The surface of FAD assembly factor SdhE that this binder covers is made of helices and the loops between them. It presents a tryptophan flanked by lysine and arginine side chains, a loop carrying a glycine and a methionine, and a neighbouring acidic patch.

The target sequence is MCYCGCQRATAEEPTMDEPAELNKLRWRSRRGMRELDHLFDRYLSHRWAQASEAERGVFLRFLDCEDDKLWRWLMGYEVCQDASFAALIVTIRALPA

The starting design, a helical minibinder of 93 residues, is VSRRRRRREERAFERMLEILRRYAGESEESRIRMAAHKAAYEVYEEFGLSLRTLFRIAELVSRRLLREYPRNARIYLRAMRENRRFVEEMERQ

Predicted starting complex, target first:
Amino acid sequence: MCYCGCQRATAEEPTMDEPAELNKLRWRSRRGMRELDHLFDRYLSHRWAQASEAERGVFLRFLDCEDDKLWRWLMGYEVCQDASFAALIVTIRALPA
Amino acid sequence: VSRRRRRREERAFERMLEILRRYAGESEESRIRMAAHKAAYEVYEEFGLSLRTLFRIAELVSRRLLREYPRNARIYLRAMRENRRFVEEMERQ
Repeated sequence: MCYCGCQRATAEEPTMDEPAELNKLRWRSRRGMRELDHLFDRYLSHRWAQASEAERGVFLRFLDCEDDKLWRWLMGYEVCQDASFAALIVTIRALPA
Repeated sequence: VSRRRRRREERAFERMLEILRRYAGESEESRIRMAAHKAAYEVYEEFGLSLRTLFRIAELVSRRLLREYPRNARIYLRAMRENRRFVEEMERQ
């Protein structure tokens, strides 16, 4: 017997792959810079669905960083000192075109 | 109901105007473009607007700024129209 209703939570429900939610995230990641927008769209199209909850959390925090920092890190002009962001940057840069 | 909607839209207009005015001293086009994209998303989320209403407000705010900050306002107009096309294209997928 289960009083918490956890049976509905275990119904293999896809959580974050709903197209509308992913599209909202694409909009949230938009910077109006061709190179950044391309890299973020590529990540969301090719990696997001497979990413762990921890990695997804890192990505959302990454989007809140200063845009100059995002540019320098992703283009390779500056080494990021944050271990979580550094791992994410490697992932984003390694994705196929 | 329509009075409540009108008040929400007026507050959204004022909020977006406030956001974009904070960048009045910004000279780098890339930062001005980023401000436009950020403002659109933030106002959309904060006020629960339809996409049509959001981008109508974005156009109106950007045009209001033409007298005060003509260079920035022209960049805002272009960026908001690009942002609208991007969102509309995504909705078709």

All structures and binding outcomes described here are computed predictions, and none comes from an assay.

The binder's second, third and fourth helices converge on target Trp27, while the second also runs past the target's loop from Arg30 to Met33 and reaches its Asp67 and Asp68. Each variant is compared with the parent sequence, meaning the best design up to that point.

The first variant, F86Y, adds a hydroxyl to binder Phe86, which lies on the fourth helix against target Arg26, Trp27 and Arg30. Predicted binding suffers greatly, and the parent is kept. The variant has no reliably modelled pose, but one possibility is that the hydroxyl cannot be accommodated with the neighbouring side chains as they stand.

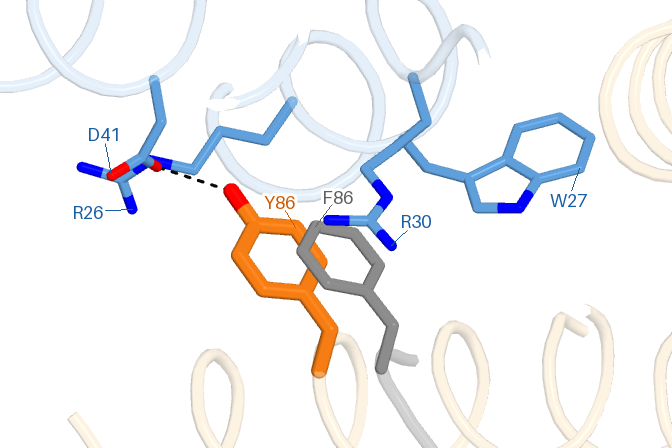
F86Y beside target Arg26, Trp27, Arg30 and Asp41, with the old side chain in gray, the new one in orange and target residues in blue. The close-ups each come from a single predicted structure, whose polar contacts are dashed; the description keeps to bonds found in a majority of the models.

About one turn earlier on that helix, N83L replaces binder Asn83, which forms a hydrogen bond with target Trp27. Following this substitution, the complex shows impaired binding in the prediction, and its geometry becomes uncertain. Leucine is similar in size to asparagine but has no polar group, so loss of the hydrogen bond is a likely cause. Asn83 stays.

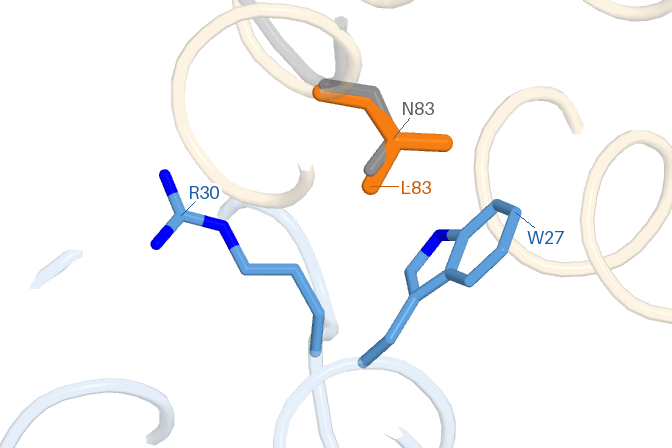
N83L, superposed on the parent complex, with target Trp27 and Arg30.

The next variant combines H37Y, Y44H and F86P. On the binder's second helix, His37 rests against target Arg30, Arg31 and Gly32, and Tyr44 against Trp27; Phe86 supplies its ring from the fourth. The expectation is that this combination weakens binding severely, and it is discarded. No credible complex emerges. Proline both removes an aromatic contact and tends to disrupt a helix, although the blame cannot be assigned to one substitution.

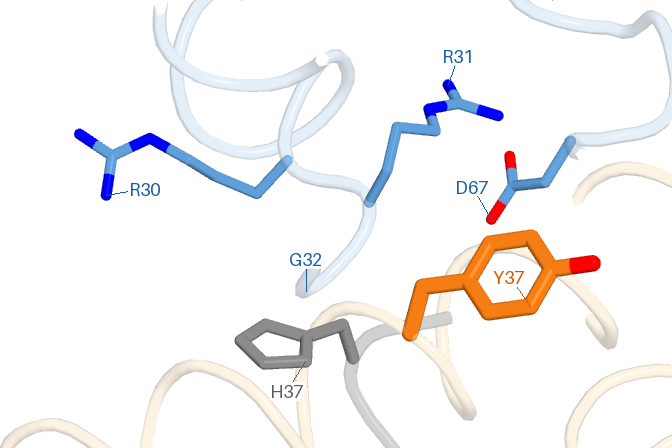
H37Y with target Arg30, Arg31, Gly32 and Asp67.

Y44R changes only binder Tyr44, one of the rings touching target Trp27. Predicted binding is far down relative to the parent, which is retained. The binder cannot be placed with confidence. A flexible, charged arginine is probably a poor substitute for a flat ring against the indole, especially on a target helix already rich in positive charge.

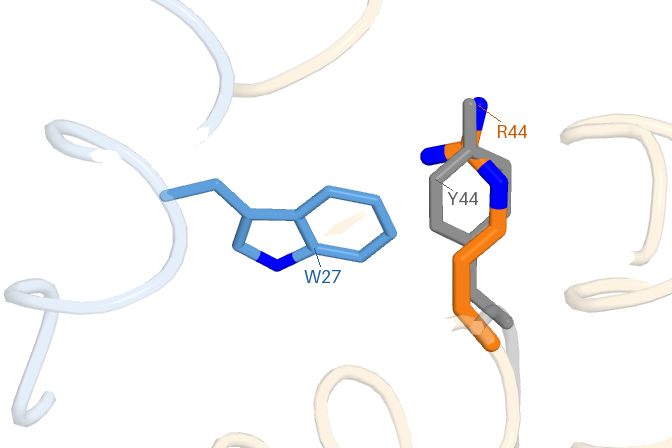
Y44R with target Trp27.

R33E reverses the charge of binder Arg33, a second-helix residue that forms a hydrogen bond to the backbone of target Gly32. Here modelled binding suffers heavily, no dependable pose remains, and the substitution is dropped. Arginine can donate a hydrogen bond to a backbone carbonyl whereas glutamate cannot, which may leave the target's loop without an anchor.

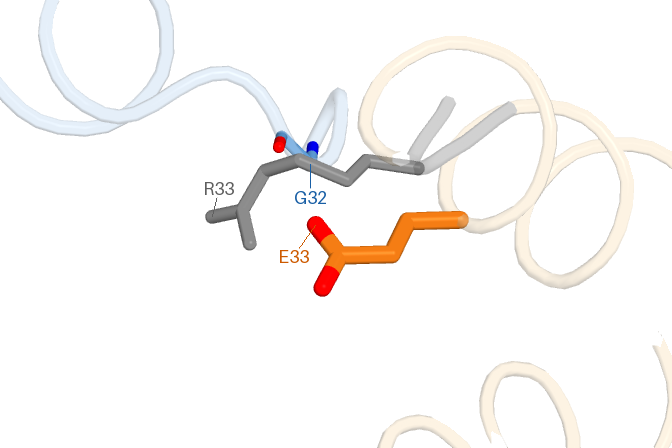
R33E with target Gly32.

F86W enlarges the binder ring that meets target Arg26, Trp27 and Arg30. The resulting complex is predicted to show impaired binding, so Phe86 remains. Its structure is too uncertain to interpret in detail, but a two-ring side chain may be too bulky for the space.

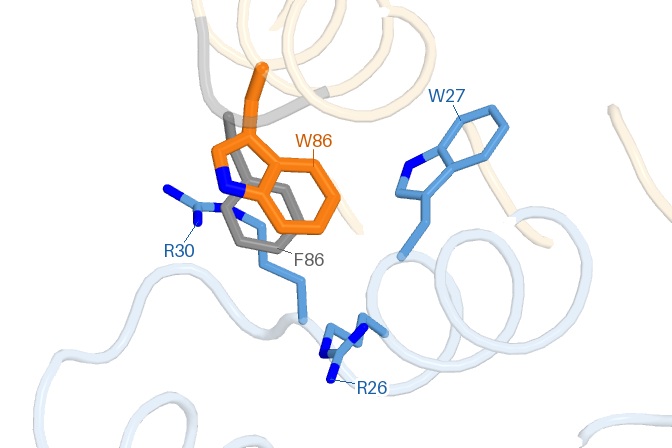
F86W with target Arg26, Trp27 and Arg30.

F86H puts a smaller, more polar ring in place of the same phenylalanine, facing the same three target residues. The calculation suggests that this weakens binding sharply, leaving the binder without a settled position, and the parent stands. Histidine presumably offers too little nonpolar surface to the tryptophan and the arginine side chains.

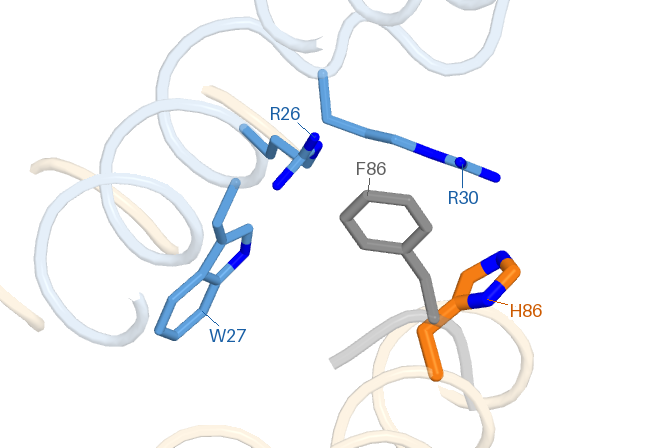
F86H, overlaid on the parent complex, with target Arg26, Trp27 and Arg30.

F55M, N83A and F86Y together alter three binder contacts with target Trp27: the ring of Phe55 on the third helix, the hydrogen bond from Asn83 and the ring of Phe86. Predicted binding falls far below that of the parent, and the set is rejected. No trustworthy pose is found. Alanine cannot make the side-chain hydrogen bond and methionine lacks an aromatic face, but their effects cannot be separated from that of the tyrosine.

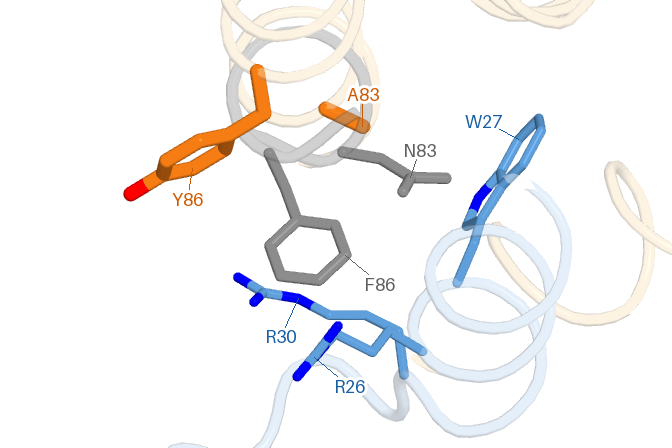
F86Y and N83A, superposed on the parent complex, with target Arg26, Trp27 and Arg30.

K38R concerns binder Lys38, on the second helix, which makes no persistent contact with the target. With this substitution, predicted binding improves, and the variant becomes the parent sequence. Arg38 forms a salt bridge with target Asp67 and hydrogen bonds to the backbone of target Leu63 and Cys65. Its guanidinium group can engage several acceptors at once, which apparently outweighs the nearby positive charge of target Arg31.

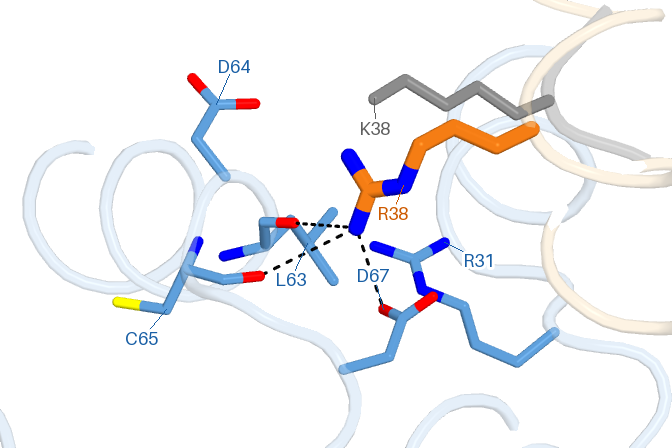
K38R with target Arg31, Leu63, Asp64, Cys65 and Asp67.

In this new parent, N83S shortens the binder asparagine that is hydrogen-bonded to target Trp27. The modelled complex shows greatly impaired binding and no well-defined pose, so the substitution is not adopted. Serine can form hydrogen bonds, but with the surrounding side chains unchanged it may not come close enough to its partner.

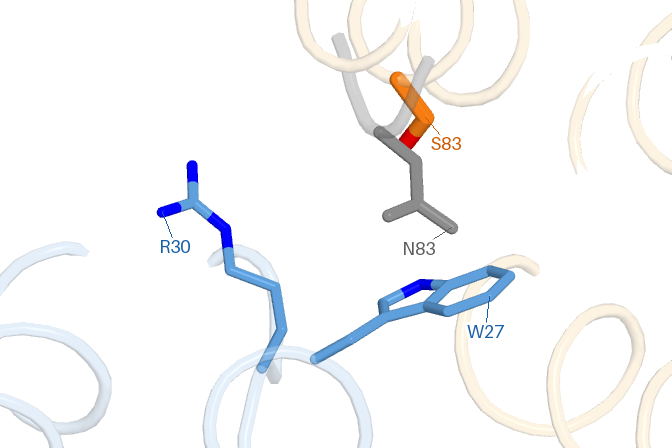
N83S, overlaid on the parent complex, with target Trp27 and Arg30.

F55L exchanges binder Phe55, which touches target Trp27 from the third helix, for an aliphatic residue. This is expected to weaken binding considerably, and Phe55 is kept. With no reliable structure the reason is tentative: leucine preserves hydrophobicity, but perhaps not the reach and shape needed to meet the indole.

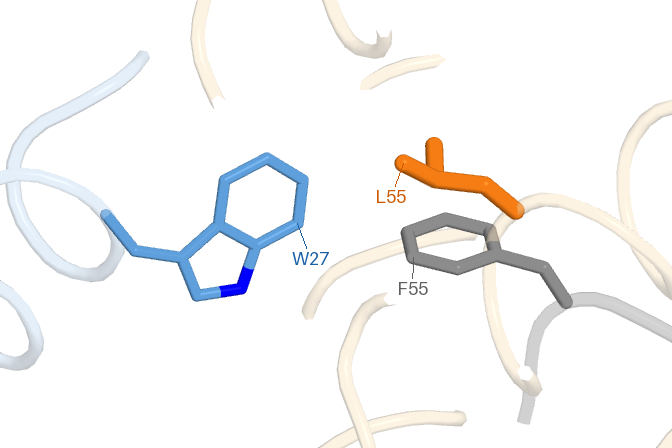
F55L with target Trp27.

N83S, F86Y and V87A change a cluster on the binder's fourth helix. In the current parent, Asn83 is hydrogen-bonded to target Trp27, Phe86 touches Trp27 and Arg30, and Val87 touches Trp27. Predicted binding is up, and all three are carried forward. Ser83 keeps the hydrogen bond, Ala87 still meets the tryptophan, and Tyr86 contacts target Arg26 as well as Trp27 and Arg30. Binder Met90 also regains a backbone hydrogen bond to target Asn23.

N83S and F86Y are each unfavorable alone in the predictions, the latter tested before Arg38 was present, so context evidently matters. Smaller residues at 83 and 87 may let the helix settle in a way that suits both serine and tyrosine, but no variant isolates V87A, and the credit belongs to the combination.

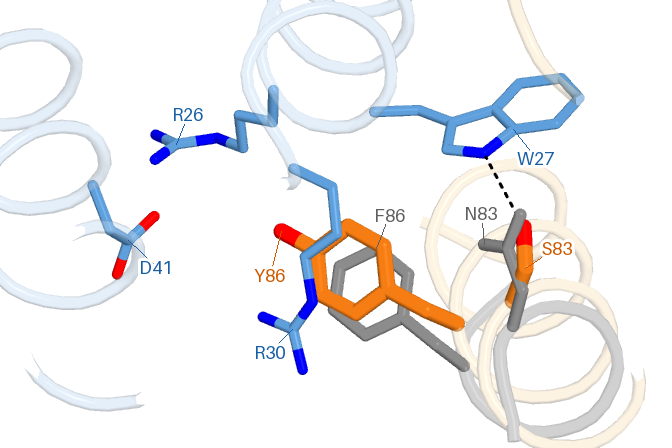
F86Y and N83S, with the earlier binder superposed, beside target Arg26, Trp27, Arg30 and Asp41.

Y76F removes the hydroxyl from binder Tyr76, a fourth-helix residue with no lasting target contact. Computed binding improves, and Phe76 enters the parent sequence. It makes no steady contact either, so the interface does not explain the gain; an effect on the binder's own packing is possible.

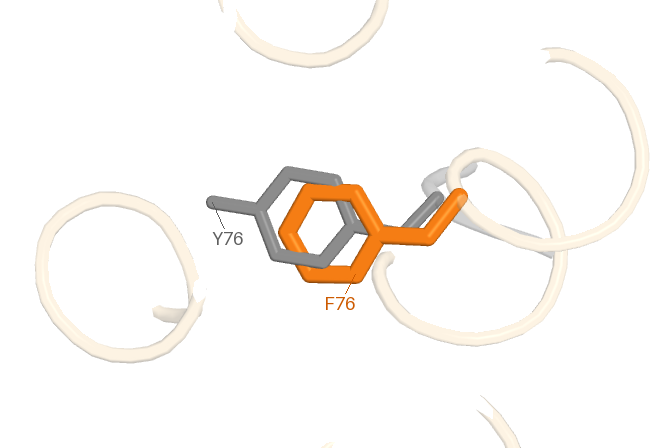
Y76F, with no target residue near enough to be shown.

S62T adds a methyl group to binder Ser62, on the third helix and likewise without a regular partner on the target. The complex is predicted to show much poorer binding, and Ser62 stays. Thr62 does not engage the target, yet contacts shift elsewhere. Binder Tyr86 and Met90 both lose target Arg26, and Met90 gives up its hydrogen bond to Asn23 while gaining contact with target Lys24 and Trp27. The branched threonine may disturb the packing between helices and so displace the fourth.

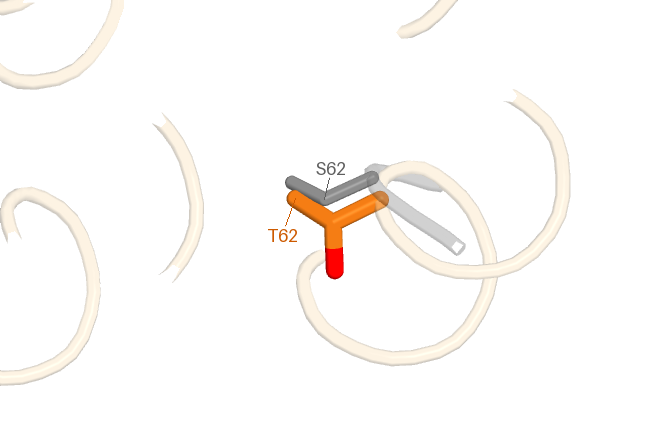
S62T, with no target residue in the immediate vicinity.

R38D, Y44M and L51F involve both parts of the site. Binder Arg38 engages target Asp67 and the backbone of Leu63 and Cys65, while binder Tyr44 and Leu51, the latter on the third helix, lie against target Trp27. The prediction is that these substitutions weaken binding drastically, with no convincing pose, and none is retained. Aspartate would face a like charge at Asp67 and could not donate the backbone hydrogen bonds, though the altered packing around the tryptophan may also contribute.

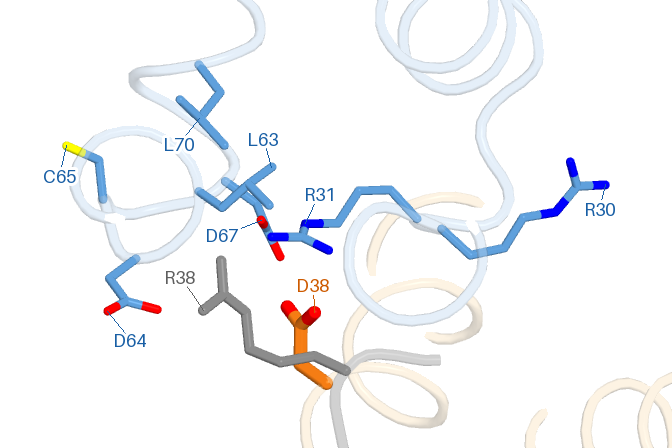
R38D, superposed on the parent complex, with target Arg30, Arg31, Leu63, Asp64, Cys65, Asp67 and Leu70.

V43I lengthens binder Val43, which sits next to Tyr44 on the second helix and has no stable contact with the target. Modelled binding is up relative to the parent, and the substitution is kept. Ile43 has no such contact either, so any explanation is indirect, perhaps a better-filled space within the binder.

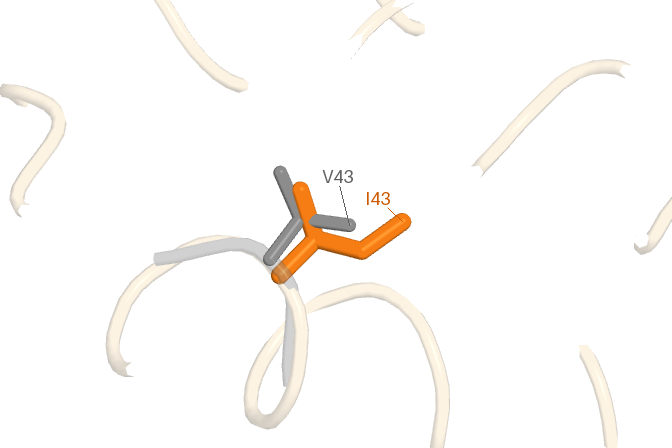
V43I, with no target residue close enough to appear.

R31F, Y41I and Q93Y come together in another variant. On the binder's second helix, Arg31 forms a salt bridge with target Asp68, and Tyr41 lies across target Lys24, Trp27 and Arg28; the binder's terminal Gln93 only grazes target Asn23. Predicted binding suffers badly, and the parent is unchanged. The pose is unresolved. Losing a salt bridge and a broad aromatic contact could account for this, but the individual contributions are unknown.

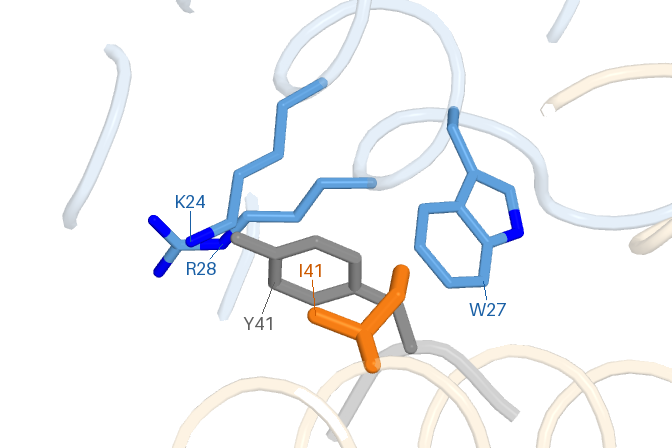
Y41I with target Lys24, Trp27 and Arg28.

The best design overall carries K38R, V43I, Y76F, N83S, F86Y and V87A. It is predicted to bind far better than the starting design, with a confidently modelled interface.

Its sequence is VSRRRRRREERAFERMLEILRRYAGESEESRIRMAAHRAAYEIYEEFGLSLRTLFRIAELVSRRLLREYPRNARIFLRAMRESRRYAEEMERQ

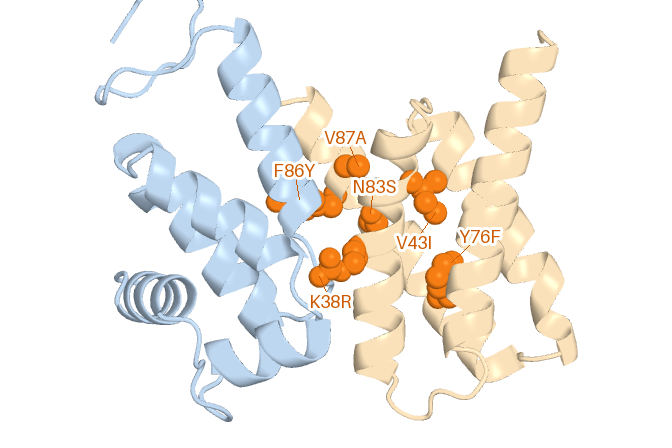
The whole final complex, with the target in pale blue, the binder in pale orange and side chains that differ from the start as orange spheres.

The predictions favor a binder that encloses target Trp27 in aromatic and aliphatic side chains: Tyr41, Tyr44, Leu51, Leu54, Phe55 and a six-membered ring at 86. They favor a hydrogen-bonding residue at binder position 83, and the preferred arrangement is Ser83, Tyr86 and Ala87 taken together, with Met90 beyond them against target Asn23 and Arg26.

Around this core, the favored design keeps binder Arg33 on the backbone of target Gly32 and uses binder Arg38 to reach target Asp67 and the backbone of Leu63 and Cys65. It also retains salt bridges from binder Arg31 to target Asp68 and from binder Glu45 to target Lys24, along with binder Ser30, Met34 and His37 against the target's loop, although none of these is tested alone.

The predictions disfavor acidic replacements for the binder's anchoring arginines, arginine at 44, leucine at 55 or 83, and histidine or tryptophan at 86 among its original neighbours. Binder positions outside the interface matter too: Ile43 and Phe76 are favored, whereas even one added methyl group at position 62 carries a large predicted cost.